# Side-chain replacements in a minibinder against a bacterial HIT-like protein

The site on this bacterial HIT-like protein poses a mixed chemical problem. Aliphatic side chains and proline lie among charged residues and exposed backbone groups, so a binder must cover nonpolar surface while satisfying polar groups that would otherwise bond to water.

Target sequence: MKDCLFCKIVEGSIPADVVAETERVLAFDDINPVAPTHVLIIPKEHVADSVAEITSAEGGLLVEIFGAAAAIARDRGLDRGWRVVTNVGPAAGQTIFHLHFHLMGGWAEPQP

Starting binder, 81 residues: RRLRGNNEEIEYIVEHDLETDEYYIAGFEYDPEDDEYYPEFEPIPISKKTAEKWIRDYGYRLLEYEGGEPSYEEYNEFLRQ

The predicted pose of the binder on its target:
């Protein structure tokens, strides 16, 4: 059994505010947000620690993840702009080694 | 839009360290054989905004403290209330 925070959120032992859920994908609010909208979008299965490990086998899953991001962005009214970030490695700010994507938006001013 | 982690076997609480003004989510599993609560995971830092939302919207109880993390006995005293 993996000692992974996001796996524990998927199984329900750690609480999260769920924004969207499909058979393979879970999206929930970041518990330490850095943007007005800050949603984490993850595969429910621990398929990879980061995007560095992705192969063509995960192509359909990645389409589902980006589709979820776009749907959430529409539902949240992020028409002024939004971004999807995925970090690889500690130097890039990765602290949880379960493939995940940060959907961020809702700023009043353009971001660098 | 529902809180995930609504496990009836785990008692969730919000912690507030009054010295640092930091908030945490913690979870405990109750054992009826010895009438004690055991931590399910290491307390996880959460933002004040998240803590306030979870208390307000989901009814999590708030444990406030000063001078460091509560002891096992202090957690159990709180949880039995």
């Amino acid at each position: 059994m993996k000692d992974c925070l996001f796996c524990k959120i998927v199984e329900g032992s750690i609480p999260a505010d769920v924004v969207a859920e499909t058979e393979r994908v879970l999206a929930f609010d970041d518990i330490n947000p850095v943007a007005p909208t800050h949603v984490l979008i993850i595969p429910k299965e621990h398929v990879a620690d980061s995007v560095a490990e992705i192969t063509s086998a995960e192509g359909g899953l990645l389409v589902e993840i980006f589709g979820a991001a776009a749907a959430i962005a529409r539902d949240r009214g992020l028409d002024r702009g939004w971004r999807v970030v995925t970090n690889v490695g500690p130097a890039a700010g990765q602290t949880i080694f379960h493939l995940h994507f940060h959907l961020m938006g809702g700023w009043a001013e353009p971001q660098p | 839009r529902r809180l995930r982690g609504n496990n009836e076997e785990i008692e969730y609480i919000v912690e507030h360290d009054l010295e640092t003004d930091e908030y945490y989510i913690a979870g405990f599993e109750y054992d009826p054989e010895d009438d004690e609560y055991y931590p399910e995971f290491e307390p996880i830092p959460i933002s004040k905004k998240t803590a306030e939302k979870w208390i307000r919207d989901y009814g999590y109880r708030l444990l406030e403290y000063e001078g460091g993390e509560p002891s096992y006995e202090e957690y159990n005293e709180f949880l039995r209330q």

All structures are computed, and each change in binding reflects how a predictive model rates the interface, not a measurement. Each mutant is built from and compared with the parent sequence, meaning the best design up to that point. Replacements are always in the binder.

Mutant 1. With R2E, predicted binding underperforms the parent sequence. Binder R2, in a loop, forms a backbone-to-backbone hydrogen bond with target V18, whereas the mutant cannot be placed reliably. Glutamate could make the same bond, so repulsion from the target's nearby D17 and E21 is a plausible cause.

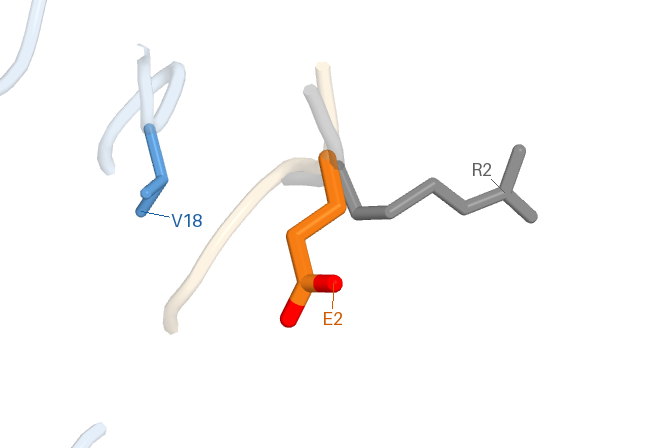
R2E beside target V18, with the old side chain gray, the new one orange and the target blue. Here and below, any dashes link polar atoms that lie close in one sampled model; a bond that most other predictions lack is treated as absent in the text.

Mutant 2. For I10Y, the predicted affinity declines. The binder's loop residue I10 rests against target S13, and no dependable complex emerges with tyrosine. The larger ring may fit poorly here.

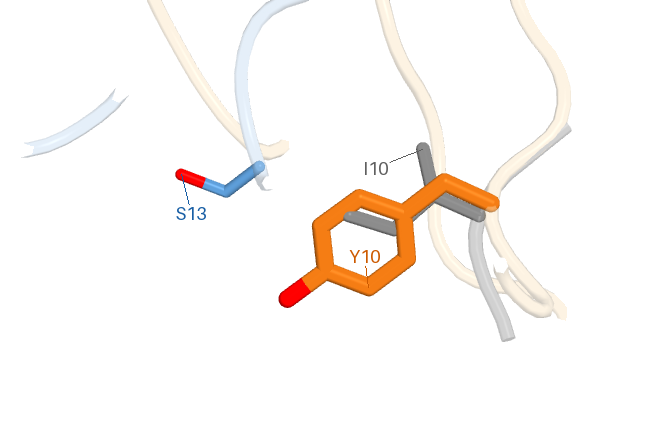
I10Y with target S13.

Mutant 3. For I46M, the computed strength of binding grows. Both side chains lie against target I31 from a binder loop. Elsewhere, binder R4 gains contact with target G12, and binder W54 loses its hydrogen bond to target D17. Flexible, unbranched methionine may adapt better to I31. I46M enters the parent sequence.

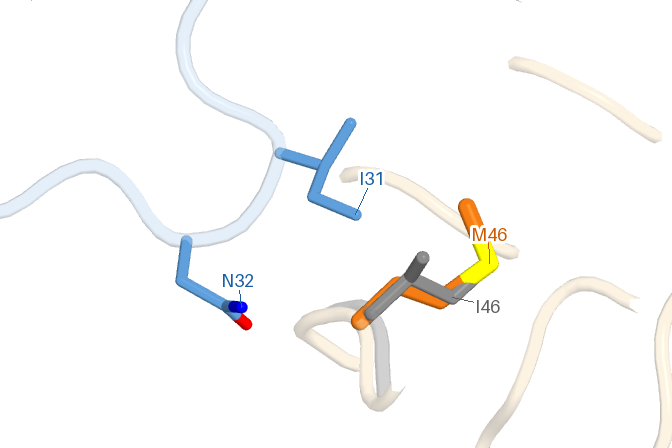
I46M with target I31 and N32.

Mutant 4. Binding after Y12F is predicted to be stronger. On the binder's first strand, Y12 hydrogen-bonds to the backbone of target G12 and S13 and packs against S13 and P15. Phenylalanine gives up those bonds but keeps the packing, suggesting that the ring matters more than a hydroxyl that is costly to strip of water. Y12F is retained.

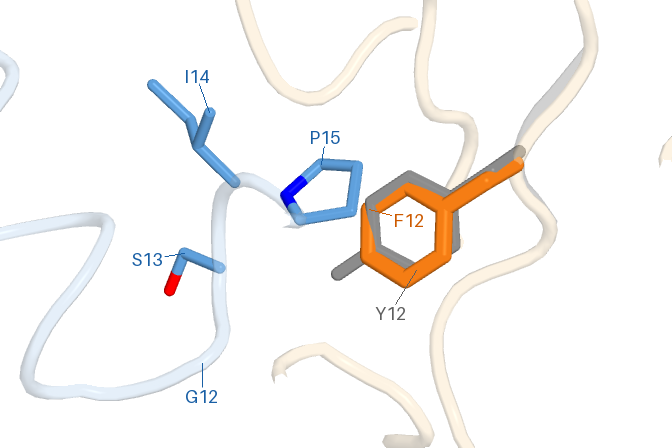
Y12F with target G12, S13, I14 and P15.

Mutant 5. With R2Y, F12E and F41M, modelled binding falls far short of the parent sequence, and the binder's position becomes uncertain. In the parent, R2 bonds to the target's V18 backbone and pairs with E21, F12 covers target S13 and P15, and F41 meets target I14. A carboxylate against proline is a likely liability, but the three effects cannot be separated.

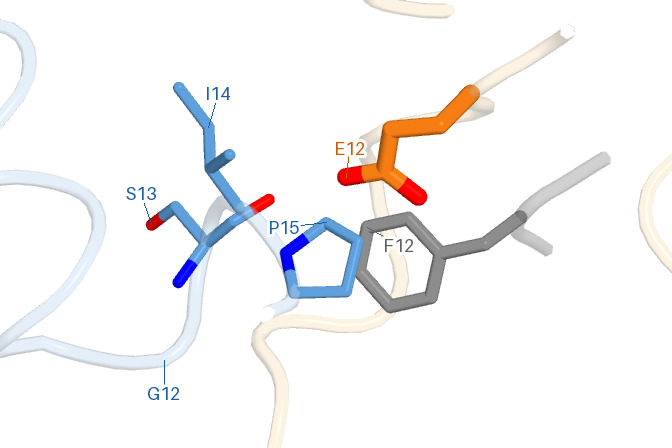
F12E with target G12, S13, I14 and P15.

Mutant 6. For L3R, G5R and W54L, the expected affinity drops sharply, with no reliable binding mode. Binder L3 originally contacts target A16 and D17, and binder G5 only grazes the target. W54, on the binder's first helix, spans target P15, A16, D17 and I31. Leucine probably cannot cover as much, though either new arginine could also be responsible.

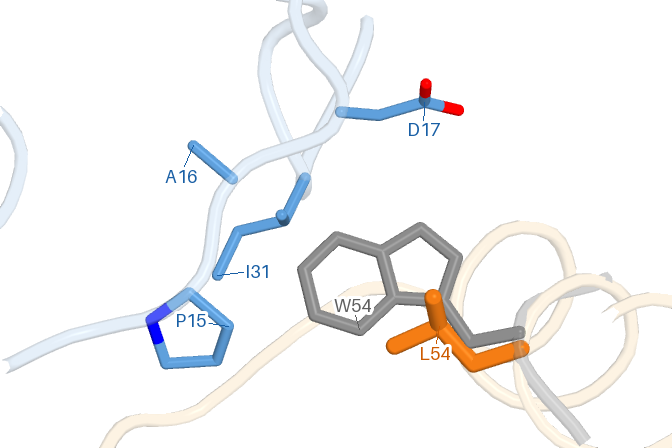
W54L, overlaid on the earlier design's pose, with target P15, A16, D17 and I31.

Mutant 7. For I25F, I44L and Y58R, the predicted strength of binding grows. Position 25, on the binder's second strand, stays against target P15, while loop position 44 keeps target L5 and trades I14 for I31. On the helix, Y58 hydrogen-bonds to target D17; arginine instead forms a salt bridge with it and bonds to the backbone of target A16. Binder E40 also gains a salt bridge with target K8, and binder N7 reaches target S13. Better charge pairing and packing may both contribute, and all three replacements are carried forward.

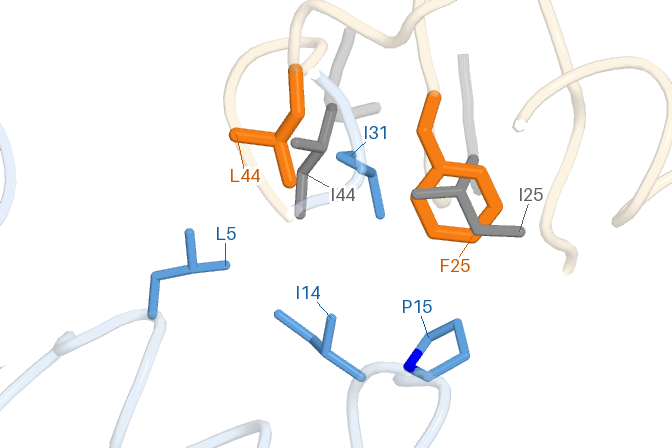
I44L and I25F with target L5, I14, P15 and I31.

Mutant 8. Binding after R2M is predicted to be about the same. Methionine preserves both the backbone hydrogen bond and the packing with target V18, so a positive charge appears unnecessary here. The parent sequence keeps R2.

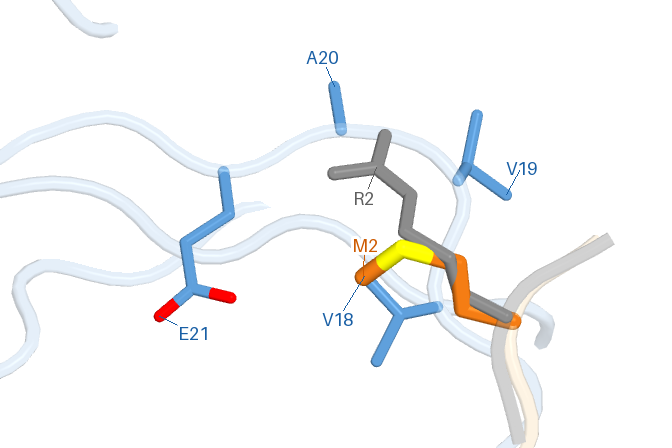
R2M with target V18, V19, A20 and E21.

Mutant 9. With L44G, computed binding underperforms the parent sequence by a wide margin. Leucine bridges target L5 and I31, whereas glycine makes no lasting contact. The replacement probably uncovers this hydrophobic patch and may also loosen the binder loop.

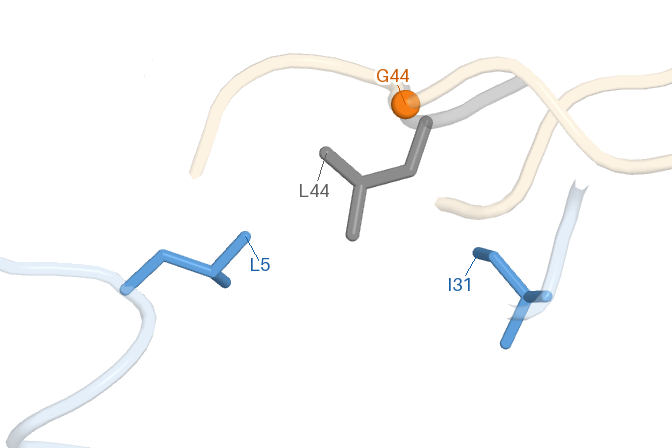
L44G with target L5 and I31.

Mutant 10. For S47V, the predicted affinity holds steady. Either residue bonds through its backbone to target I31 and N32. Valine adds packing against target N32 and P33, while binder R4 and N7 lose some contacts. The main chain seems to do the work at this loop position, and S47 stays.

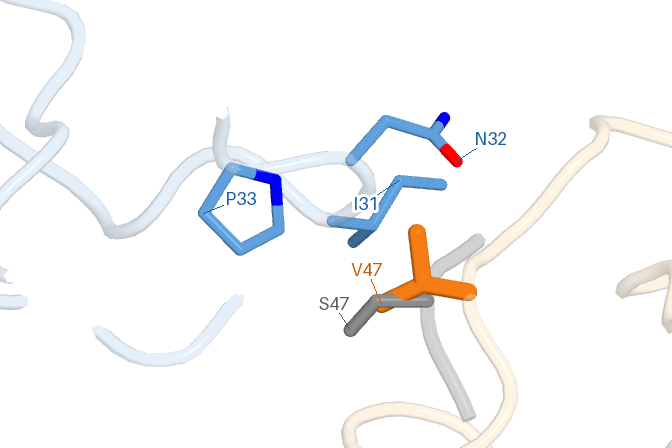
S47V with target I31, N32 and P33.

Mutant 11. For L3F, E40K and M46L, the modelled strength of binding shrinks greatly, and no trustworthy pose results. In the parent, L3 only brushes target A16 and D17, E40 pairs with target K8, and M46 lies against target I31. Lysine at 40 could repel K8, and leucine at 46 may fit less well, but no replacement is isolated.

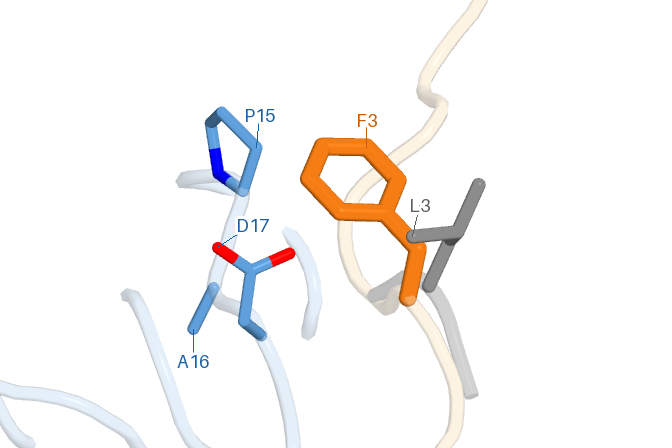
L3F with target P15, A16 and D17.

Mutant 12. Binding after M46G is predicted to be much weaker. Glycine scarcely reaches target I31, which methionine covers. Binder F25 shifts from target P15 to I31, and the salt bridge from binder E40 to target K8 disappears. M46 may therefore help position the wider interface.

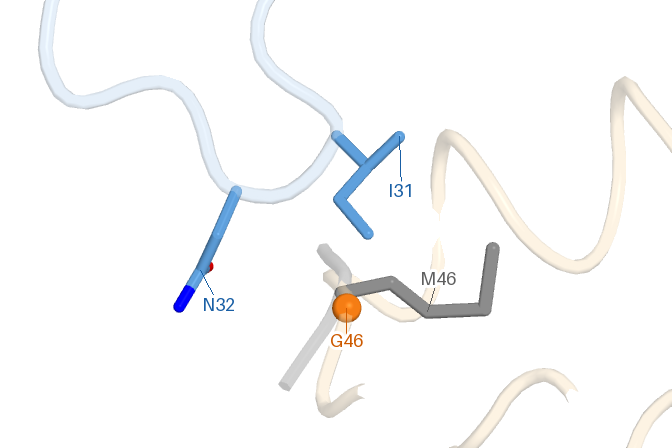
M46G with target I31 and N32.

Mutant 13. With M46I, a return to the starting residue, predicted binding falls far below that of the parent sequence. Isoleucine still contacts target I31, but binder R4, N7 and E40 lose contacts with target G12, S13 and K8, respectively. The direction agrees with mutant 3 and suggests that side-chain shape matters, although the contacts do not fully explain the size of the loss.

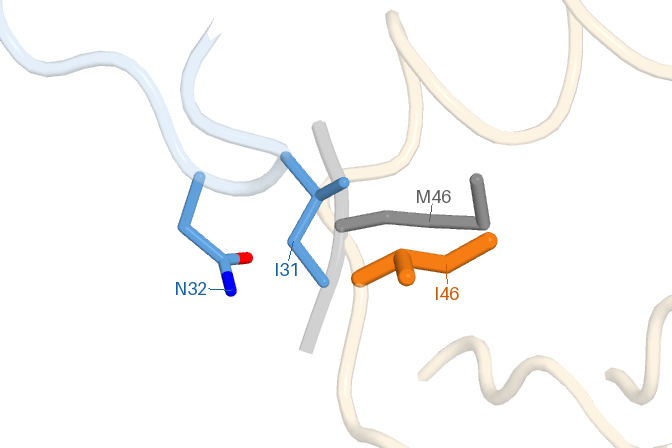
M46I with target I31 and N32.

Mutant 14. For F41V, L44I and K53N, the computed affinity declines. V41 still meets target I14, and I44 still meets target L5 and I31. On the binder helix, N53 has no stable contact to replace lysine's salt bridge with target D17. That loss is the most visible, though the two β-branched residues may also pack less well.

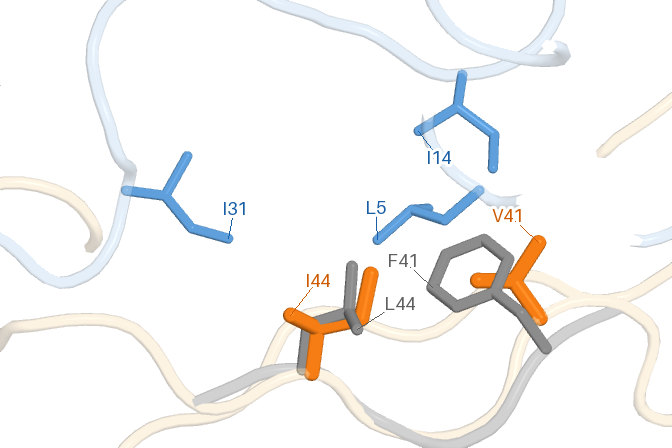
L44I and F41V with target L5, I14 and I31.

Mutant 15. For N6E, N7D and R58L, the expected strength of binding shrinks markedly. Position 6 stays peripheral, D7 loses the contact with target S13, and L58 forfeits both the salt bridge to target D17 and the bond to target A16. Binder R1 now pairs with D17, while binder R2 loses its backbone bond to target V18. Removing a cation and adding two anions near an acidic patch may together account for the result.

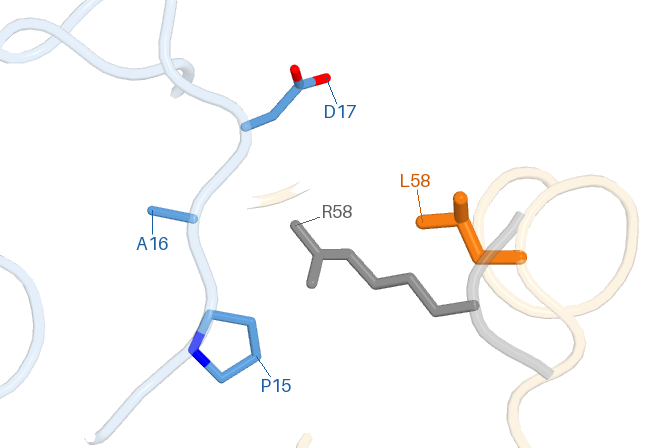
R58L with target P15, A16 and D17.

Mutant 16. Binding after R2Q, E40Q and F41L is predicted to be essentially unchanged. Q2 keeps the backbone bond to target V18, L41 still contacts target I14, and Q40 retains only a glancing contact with target K8. The K8 salt bridge thus seems dispensable in this combination. The parent sequence stands.

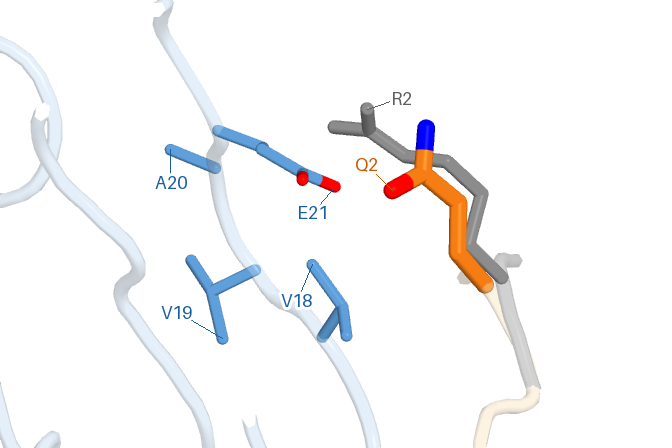
R2Q with target V18, V19, A20 and E21.

The best design overall is mutant 7, which carries Y12F, I25F, I44L, I46M and Y58R. Its interface is modelled with confidence, and its predicted binding is far stronger than that of the starting binder.

Final sequence: RRLRGNNEEIEFIVEHDLETDEYYFAGFEYDPEDDEYYPEFEPLPMSKKTAEKWIRDRGYRLLEYEGGEPSYEEYNEFLRQ

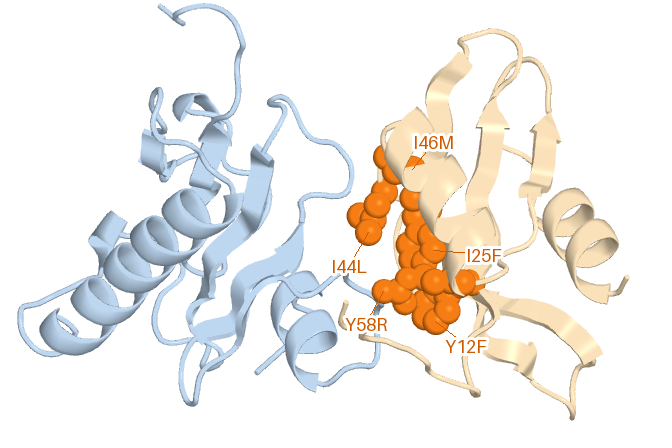
The final complex, with the target pale blue, the binder pale orange and side chains that differ from the start as orange spheres.

The predictions favor a binder that covers the target's L5, I14, P15 and I31 with nonpolar side chains. The clearest preferences are methionine at binder position 46, ahead of isoleucine or glycine, a substantial aliphatic residue such as leucine at 44, and phenylalanine over tyrosine at 12. Binder F25 and W54 complete the cover over P15, although neither is tested alone.

Around this patch, the predictions favor cations facing the target's acids: K53 and R58 at D17, and R4 at E21. The evidence for the first two comes from combined replacements, and R4 is never varied. Binder positions 2 and 47 supply backbone hydrogen bonds and tolerate some side-chain change, as do 40 and 41 in one combination. The predictions advise against glycine at 44 or 46, glutamate at 2 and tyrosine at 10 and, more tentatively, against acids facing the target's S13 and P15 or lysine opposite its K8.